# Designing a minibinder against a DUF551 protein

How do you get a small helical protein to grip a surface made of aromatic rings, charged side chains and glycine-containing loops? Hydrophobic groups need cover, while any polar group that gets buried needs a partner to replace the water it loses. That is the problem at this site on a DUF551 domain-containing protein from the Klebsiella/Raoultella group.

Target sequence: MTKSTISRERVVALIAEHSYDSALVDALEHLLAAIDSEPVAWTWHYREQWHVTNDERRAEFVAKDGDVAVLPLYRHAQPAPAVPGKWIPVSERMPEDRTQVILWDAEIGEVTSGHYSHKTHTFYHCGDAIENEITHWMPPPCAPQEVNHG

Starting binder: SVERMYERLSRDPERFAEFLRWLLDRVLERNRNDPLFDAEEFREMIERMIEKVKRGEVSEDQFENFLFDLKVLDSALSEEGVERLVNEFLQ

Predicted complex (target, then binder):
């Protein structure tokens, strides 16, 4: 649910353009933090898989009619007890092969889901290669059975 | 195996497309009463794959990635599960 009348992209540009003016930058960074306090996607666990949507109406339906906990995802870490999203740059490391992950599509500024093929060096979503630039990824929320040092 | 399934299906693109439509119908029926199953997303994924098959644009790697995404949308569609369905259809 977005209430901003100014785009996030424009706020970021203004910060860069006015870096010499600390009072203005401080005000713009406060606005940016307010914009970023809204979820960018939602995830839930169902039938042994994590699912993701960036469609708020889909997330509301799942929360209302499903018997599952729907977790919001944010651009930046949130105070506890929310599950903090930790975006991993693709420049730092790629996800493991055959692992469903949460993706940041930098070209359109949106979250999607998919997996990375080490064979083709390509991210995929619902059977299609993702042509846009994916800059960050995140594992789904911690599943208790993922711990291997039990 | 993925390679074997791909080899059998890719020999005849029309049969491959027919398998995908048959698969779509079975999955939609199996999940008809599950409000959390995203039937529209599943249908769209299958329909896009059918179009790629008709255009001859599906490599073995793309088929393997498609199989992974099938399991994400419906966990009953493991590689073993899909292989059983391929065998059933081609019989």
């Amino acid at each position: 649910m977005t209430k901003s009348t100014i785009s996030r992209e424009r706020v970021v540009a203004l910060i860069a353009e006015h870096s010499y003016d600390s009072a203005l930058v401080d005000a713009l960074e406060h606005l940016l933090a307010a914009i970023d306090s809204e979820p960018v996607a939602w995830t839930w666990h169902y039938r042994e898989q994590w699912h993701v949507t960036n469609d708020e109406r889909r997330a509301e339906f799942v929360a209302k009619d499903g018997d599952v906990a729907v977790l919001p995802l944010y651009r930046h870490a949130q105070p506890a007890p929310a599950v903090p999203g930790k975006w991993i740059p693709v420049s730092e490391r790629m996800p493991e092969d055959r692992t469903q992950v949460i993706l940041w599509d930098a070209e359109i500024g949106e979250v999607t889901s998919g997996h990375y093929s080490h064979k083709t060096h390509t991210f995929y979503h619902c059977g299609d290669a993702i042509e846009n630039e994916i800059t960050h990824w995140m594992p789904p929320p911690c599943a208790p059975q993922e711990v291997n040092h039990g | 195996s993925v390679e074997r399934m791909y080899e059998r299906l890719s020999r005849d693109p029309e049969r491959f497309a027919e398998f995908l439509r048959w698969l779509l119908d079975r999955v939609l029926e199996r999940n008809r009463n599950d409000p959390l199953f995203d039937a529209e997303e599943f249908r769209e994924m299958i329909e896009r794959m059918i179009e790629k098959v008709k255009r001859g644009e599906v490599s073995e790697d793309q088929f393997e990635n498609f199989l992974f995404d099938l399991k994400v949308l419906d966990s009953a569609l493991s590689e073993e599960g899909v292989e059983r369905l391929v065998n059933e259809f081609l019989q």

All structures and binding effects here are computed predictions, and none is measured. Each design makes one or more swaps in the best binder so far, which I call the reference. The first reference is the starting binder, which has no reliably modelled position on the target.

## Isoleucine in place of Phe37, leucine in place of Glu41, glutamate in place of Asp69

With these swaps in a loop, helix 3 and helix 4 respectively, the binder is predicted to bind worse. Neither version docks convincingly, so contacts cannot explain the drop. The reference stays.

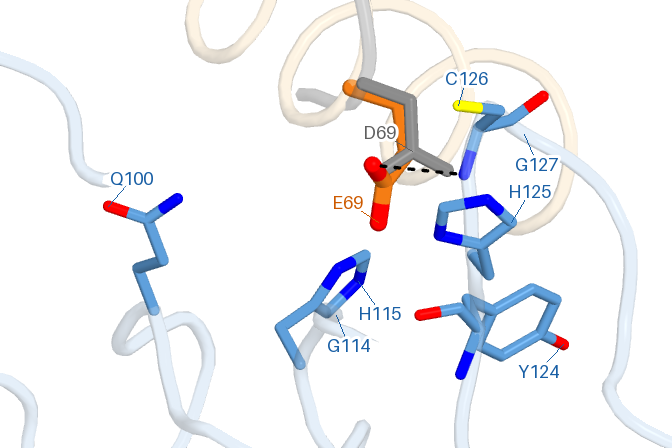
Glutamate in place of Asp69 near target His115, Cys126 and Gly127, with the old side chain gray, the new one orange and target residues blue. Here and below, any dashes link polar atoms that lie close in one sampled model; some don't hold up in repeat predictions, and the text doesn't count them.

## Leucine in place of Met45

This helix 3 swap hurts predicted binding and is dropped. Leucine is branched and less flexible than methionine, but with the binder's placement still uncertain, I can't tie that to a contact.

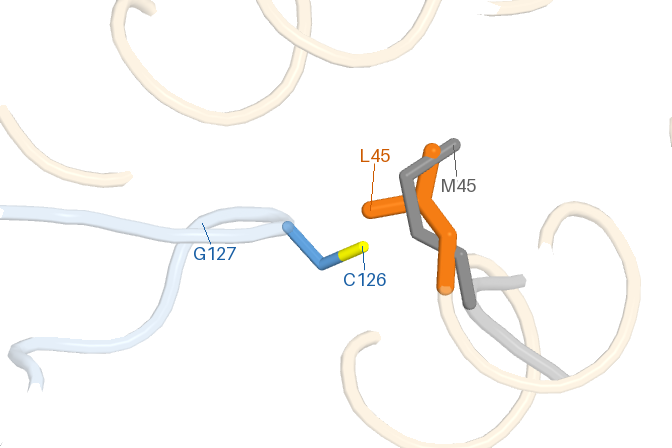
Leucine in place of Met45, with target Cys126 and Gly127.

## Glutamine in place of Glu41

The Gln41 variant is expected to bind better and becomes the reference. The binder now settles into a credible position, with this helix 3 residue against target Cys126. Glutamine keeps glutamate's shape without its charge, though that one contact hardly explains why the whole interface settles.

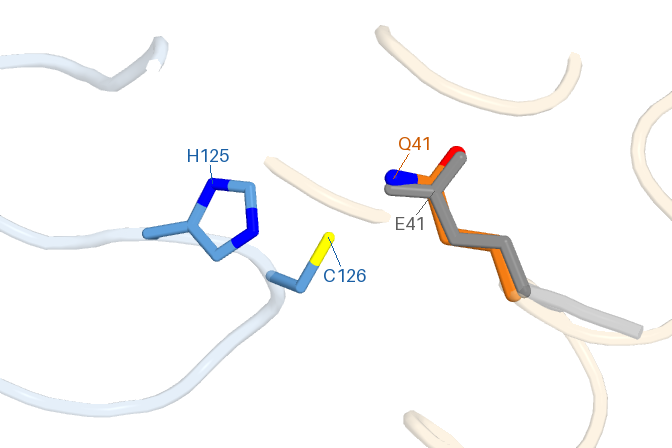
Glutamine in place of Glu41, with target His125 and Cys126.

## Glutamate in place of Leu36, tyrosine in place of Met45

With this pair, predicted binding is far worse, and the reference stays. In the reference, the binder's loop residue Leu36 nestles against target Tyr46, Val62, Gly66 and Val68, while its backbone hydrogen-bonds to Arg58. Binder Met45 rests on target Cys126. After the swaps, no dependable docking remains. A charge in a greasy patch could be responsible, as could a bulky ring at position 45.

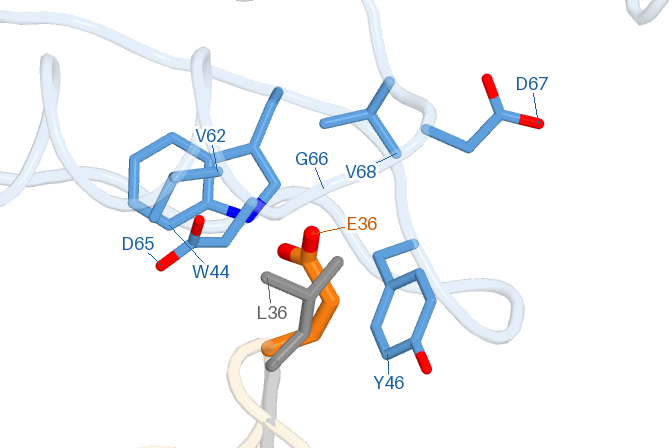
Glutamate in place of Leu36, with target Tyr46, Val62, Gly66 and Val68.

## Leucine in place of Gln62

This helix 4 swap helps predicted binding and is carried forward. Gln62 has no lasting contact, whereas leucine lies against target Tyr124, and binder Phe66 now reaches target Gly127. Hydrogen bonds from binder Lys52 to the target's Gly127 backbone and from binder Asn65 to Tyr124 disappear. My reading is that hydrophobic cover for the ring outweighs those losses.

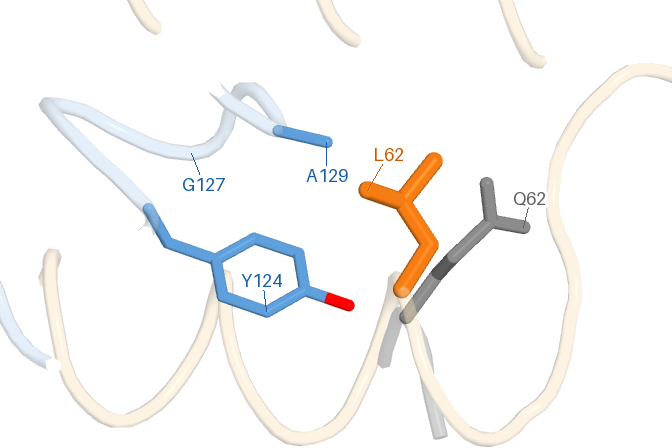
Leucine in place of Gln62, with target Tyr124 and Gly127.

## Methionine in place of Leu36, glutamate in place of Asp69

This variant is modelled as binding far worse and is set aside. It no longer has a trustworthy position on the target. In the reference, binder Asp69 hydrogen-bonds to target His115 and the backbone of Cys126 and Gly127. An extra methylene could push the carboxylate out of register, but methionine may also fit Leu36's patch poorly, and the effects can't be separated.

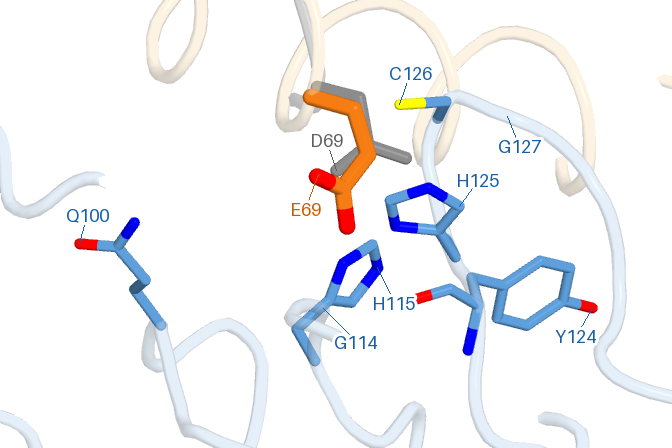
Glutamate in place of Asp69, with target His115, Cys126 and Gly127.

## Asparagine in place of Asp34, tyrosine in place of Phe68

With these two swaps, the binder is expected to bind far worse, so neither is kept. The binder's loop residue Asp34 hydrogen-bonds to and leans on target Tyr46, and forms a salt bridge with Arg47. Neutral asparagine only grazes Tyr46.

On binder helix 4, Phe68 sits against target Arg98, Thr99 and His115. Tyrosine adds hydrogen bonds to the Arg98 and Gln100 backbone but loses Thr99. The binder's Asn31 and Phe66 also lose contacts. The missing salt bridge is a reasonable suspect, though not an isolated one.

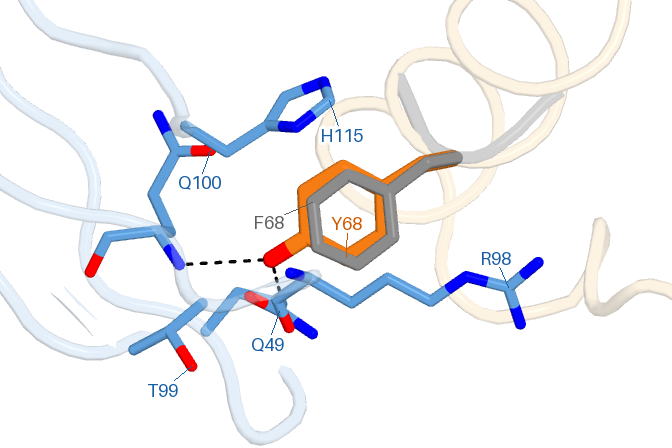
Tyrosine in place of Phe68, with target Arg98, Thr99, Gln100 and His115.

## Glutamine in place of Asp34, methionine in place of Phe66

This combination hurts predicted binding badly and is discarded. The docking becomes uncertain, leaving no clear replacement for Asp34's hold on target Tyr46 and Arg47, or for Phe66's contact with target Gly127. Both designs that neutralize Asp34 fare poorly, which suggests the charge matters, although each includes another swap.

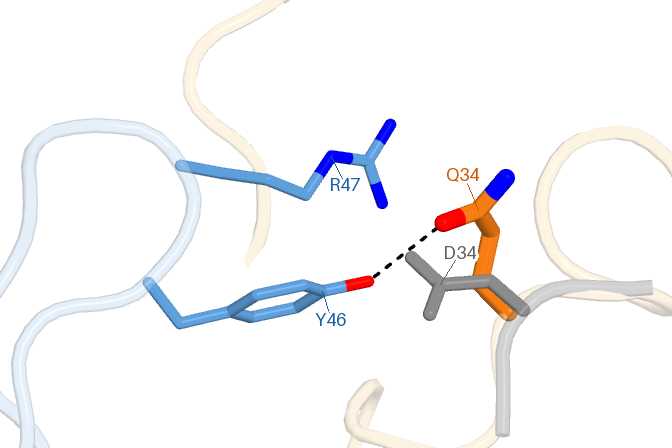
Glutamine in place of Asp34, with target Tyr46 and Arg47.

## Asparagine in place of Leu36, tyrosine in place of Glu64

This variant should bind worse, by prediction, and the reference stays. Asn36 keeps most of leucine's contacts and adds hydrogen bonds to target Trp44 and the Gly66 backbone, but leaves target Val62. On binder helix 4, Tyr64 trades a salt bridge with target Arg98 for a hydrogen bond and packing. Binder Pro35 gains contacts, while Asn31 loses its bond to target Arg47. The new contacts apparently don't repay the lost ones.

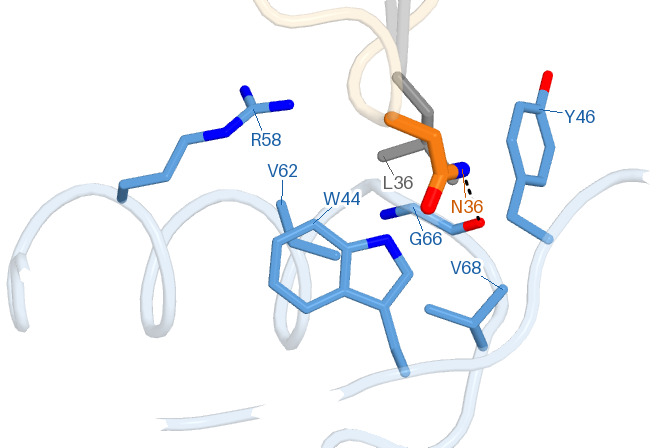
Asparagine in place of Leu36, with target Trp44, Tyr46, Val62 and Gly66.

## Glutamine in place of Phe66, glutamate in place of Ser75

With this pair, the binder is predicted to bind better, giving a new reference. On helix 4, Gln66 keeps the contact with target Gly127 and adds a hydrogen bond to its backbone, a natural way to engage a residue with no side chain. In the binder's following loop, Ser75 only brushes target Arg47, whereas glutamate forms a salt bridge with it and also touches Glu48. Either swap could supply the gain.

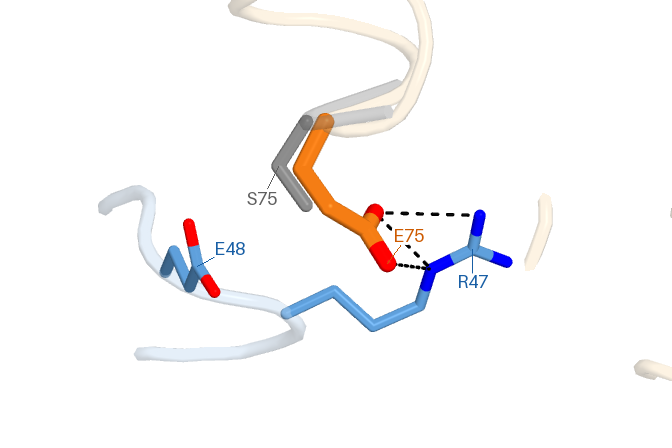
Glutamate in place of Ser75, with target Arg47 and Glu48.

## Methionine in place of Leu73

This helix 4 swap neither helps nor hurts predicted binding, so leucine stays. Methionine gives up leucine's contact with target Cys126, while binder Pro35 picks up target Phe61. The Leu73 contact looks dispensable.

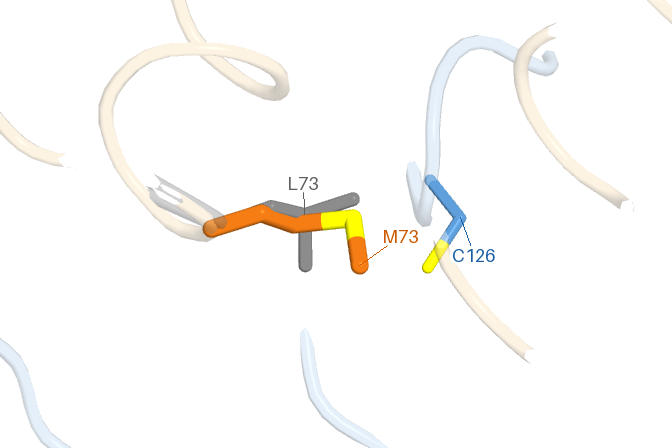
Methionine in place of Leu73, with target Cys126.

## Serine in place of Asp12, lysine in place of Asn31

This variant is computed to bind far worse and is not kept. Loop position 12 has no stable target contact either way. On helix 2, Asn31 hydrogen-bonds to target Arg47, and lysine puts a positive charge beside that arginine instead. Binder Asp74 loses its salt bridge to Arg47 and Glu75 leaves target Glu48, while binder Asn65 and Phe68 gain packing. Repulsion is a tempting explanation, but this pair doesn't establish it.

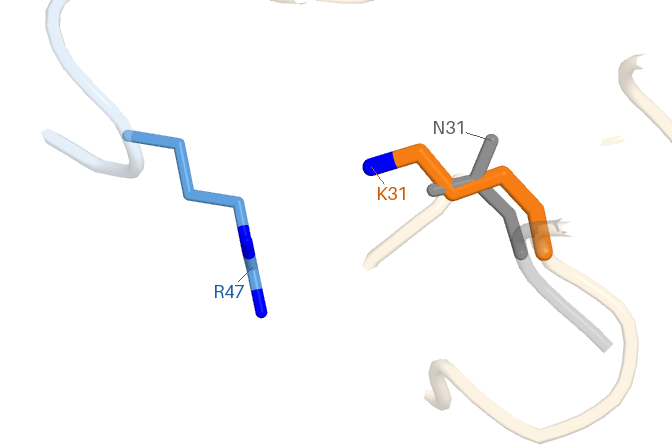
Lysine in place of Asn31, with target Arg47.

## Glutamate in place of Gln41

With the original glutamate restored, predicted binding is about the same, and the reference keeps glutamine. Both residues rest on target Cys126, though binder Glu75 loses touch with target Glu48. Glutamine's earlier advantage therefore seems to depend on the rest of the binder.

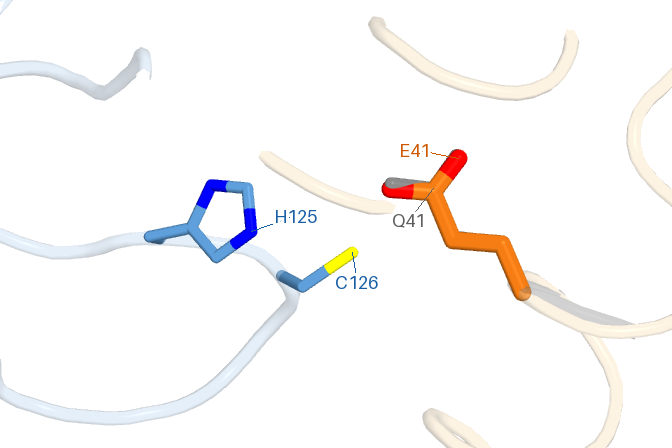
Glutamate in place of Gln41, with target His125 and Cys126.

## Valine in place of Gln66

This single swap sharply hurts predicted binding, so glutamine stays. Valine still touches target Gly127 but cannot hydrogen-bond to it through its side chain. Binder Leu62 comes off target Tyr124, Leu73 comes off Cys126, and Asn65's hydrogen bond to His115 becomes simple packing. Phenylalanine served here without a hydrogen bond, so I suspect that valine's short, beta-branched shape also unsettles helix 4.

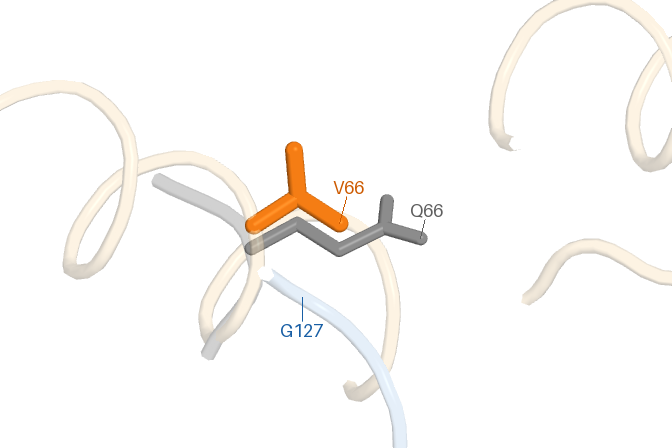
Valine in place of Gln66, with target Gly127.

## Lysine in place of Asn31, glycine in place of Glu44, aspartate in place of Asn87

This variant is expected to bind better and becomes the reference. Lys31 again replaces a hydrogen bond with a like charge beside target Arg47. Positions 44 (helix 3) and 87 (helix 5) have no persistent target contact before or after. Binder Leu36 gains target Val68 and Met45 gains Gly127, while the Leu73–Cys126, Asp74–Arg47 and Glu75–Glu48 contacts between binder and target go.

These contacts don't readily explain the improvement. Since Lys31 appears in both a large loss and a gain, neither can be assigned to it alone.

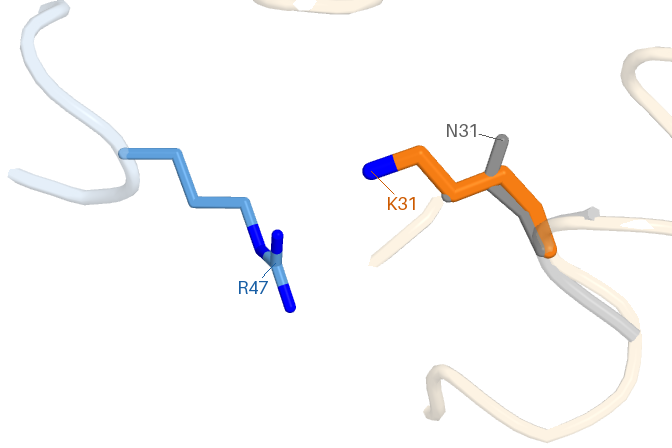
Lysine in place of Asn31, with target Arg47.

## Lysine in place of Glu75

With this charge reversal, the binder is predicted to bind about equally, and glutamate stays. The salt bridge moves from target Arg47 to Glu48, and binder Leu73 regains target Cys126. Adjacent opposite charges on the target seem to offer either side chain a partner.

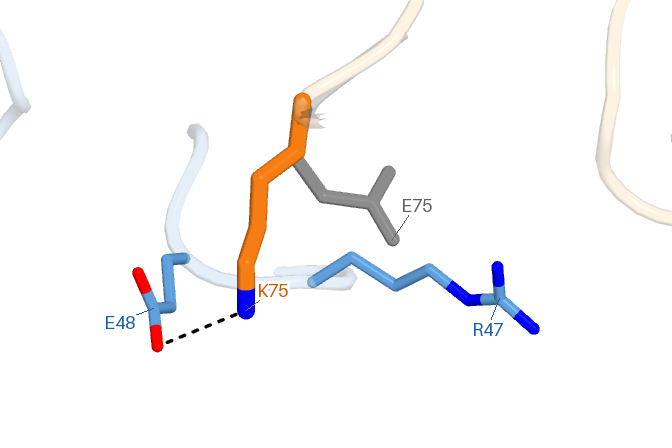
Lysine in place of Glu75, with target Arg47 and Glu48.

## What this target wants from a binder

The best design carries Lys31, Gln41, Gly44, Leu62, Gln66, Glu75 and Asp87. It has a confidently modelled interface and is predicted to bind far better than the start.

Final binder: SVERMYERLSRDPERFAEFLRWLLDRVLERKRNDPLFDAEQFRGMIERMIEKVKRGEVSEDLFENQLFDLKVLDEALSEEGVERLVDEFLQ

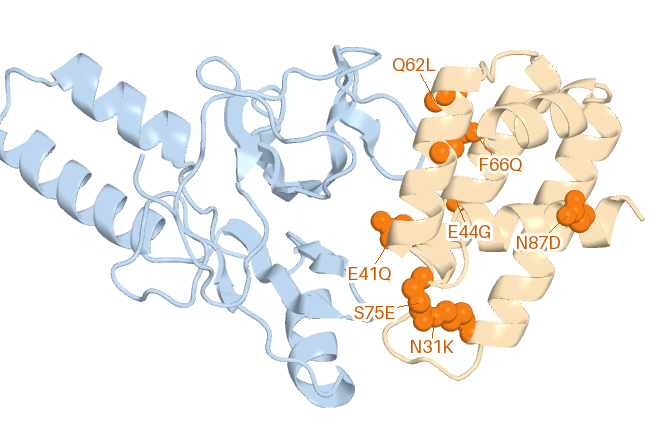
The final complex, with the target pale blue, the binder pale orange and side chains that differ from the start as orange spheres.

The predictions favor two main contact regions. In the binder's loop, Asp34 supplies a short acid for target Tyr46 and Arg47, while Leu36 covers the hydrophobic patch around target Val62. On binder helix 4, Leu62 covers target Tyr124, Gln66 and Asp69 hydrogen-bond to the target's Cys126–Gly127 backbone, and Phe68 lies against Arg98, Thr99 and His115.

Around these, binder Gln41 and Met45 rest on target Cys126. Complementary charges complete the modelled interface: binder Arg48 pairs with target Asp128, binder Asp61 with Lys119, and binder Glu64 with Arg98 and Lys119.

The clearest single-swap lessons are to use leucine at binder position 62 and avoid valine at 66, with methionine also preferred to leucine at 45 in the starting binder. The predictions further discourage neutralizing Asp34, replacing Leu36 or lengthening Asp69, though those swaps only occur in combinations. There is more freedom in the developed interface, where position 41 accepts an amide or an acid, 73 accepts leucine or methionine, and 75 accepts either charge.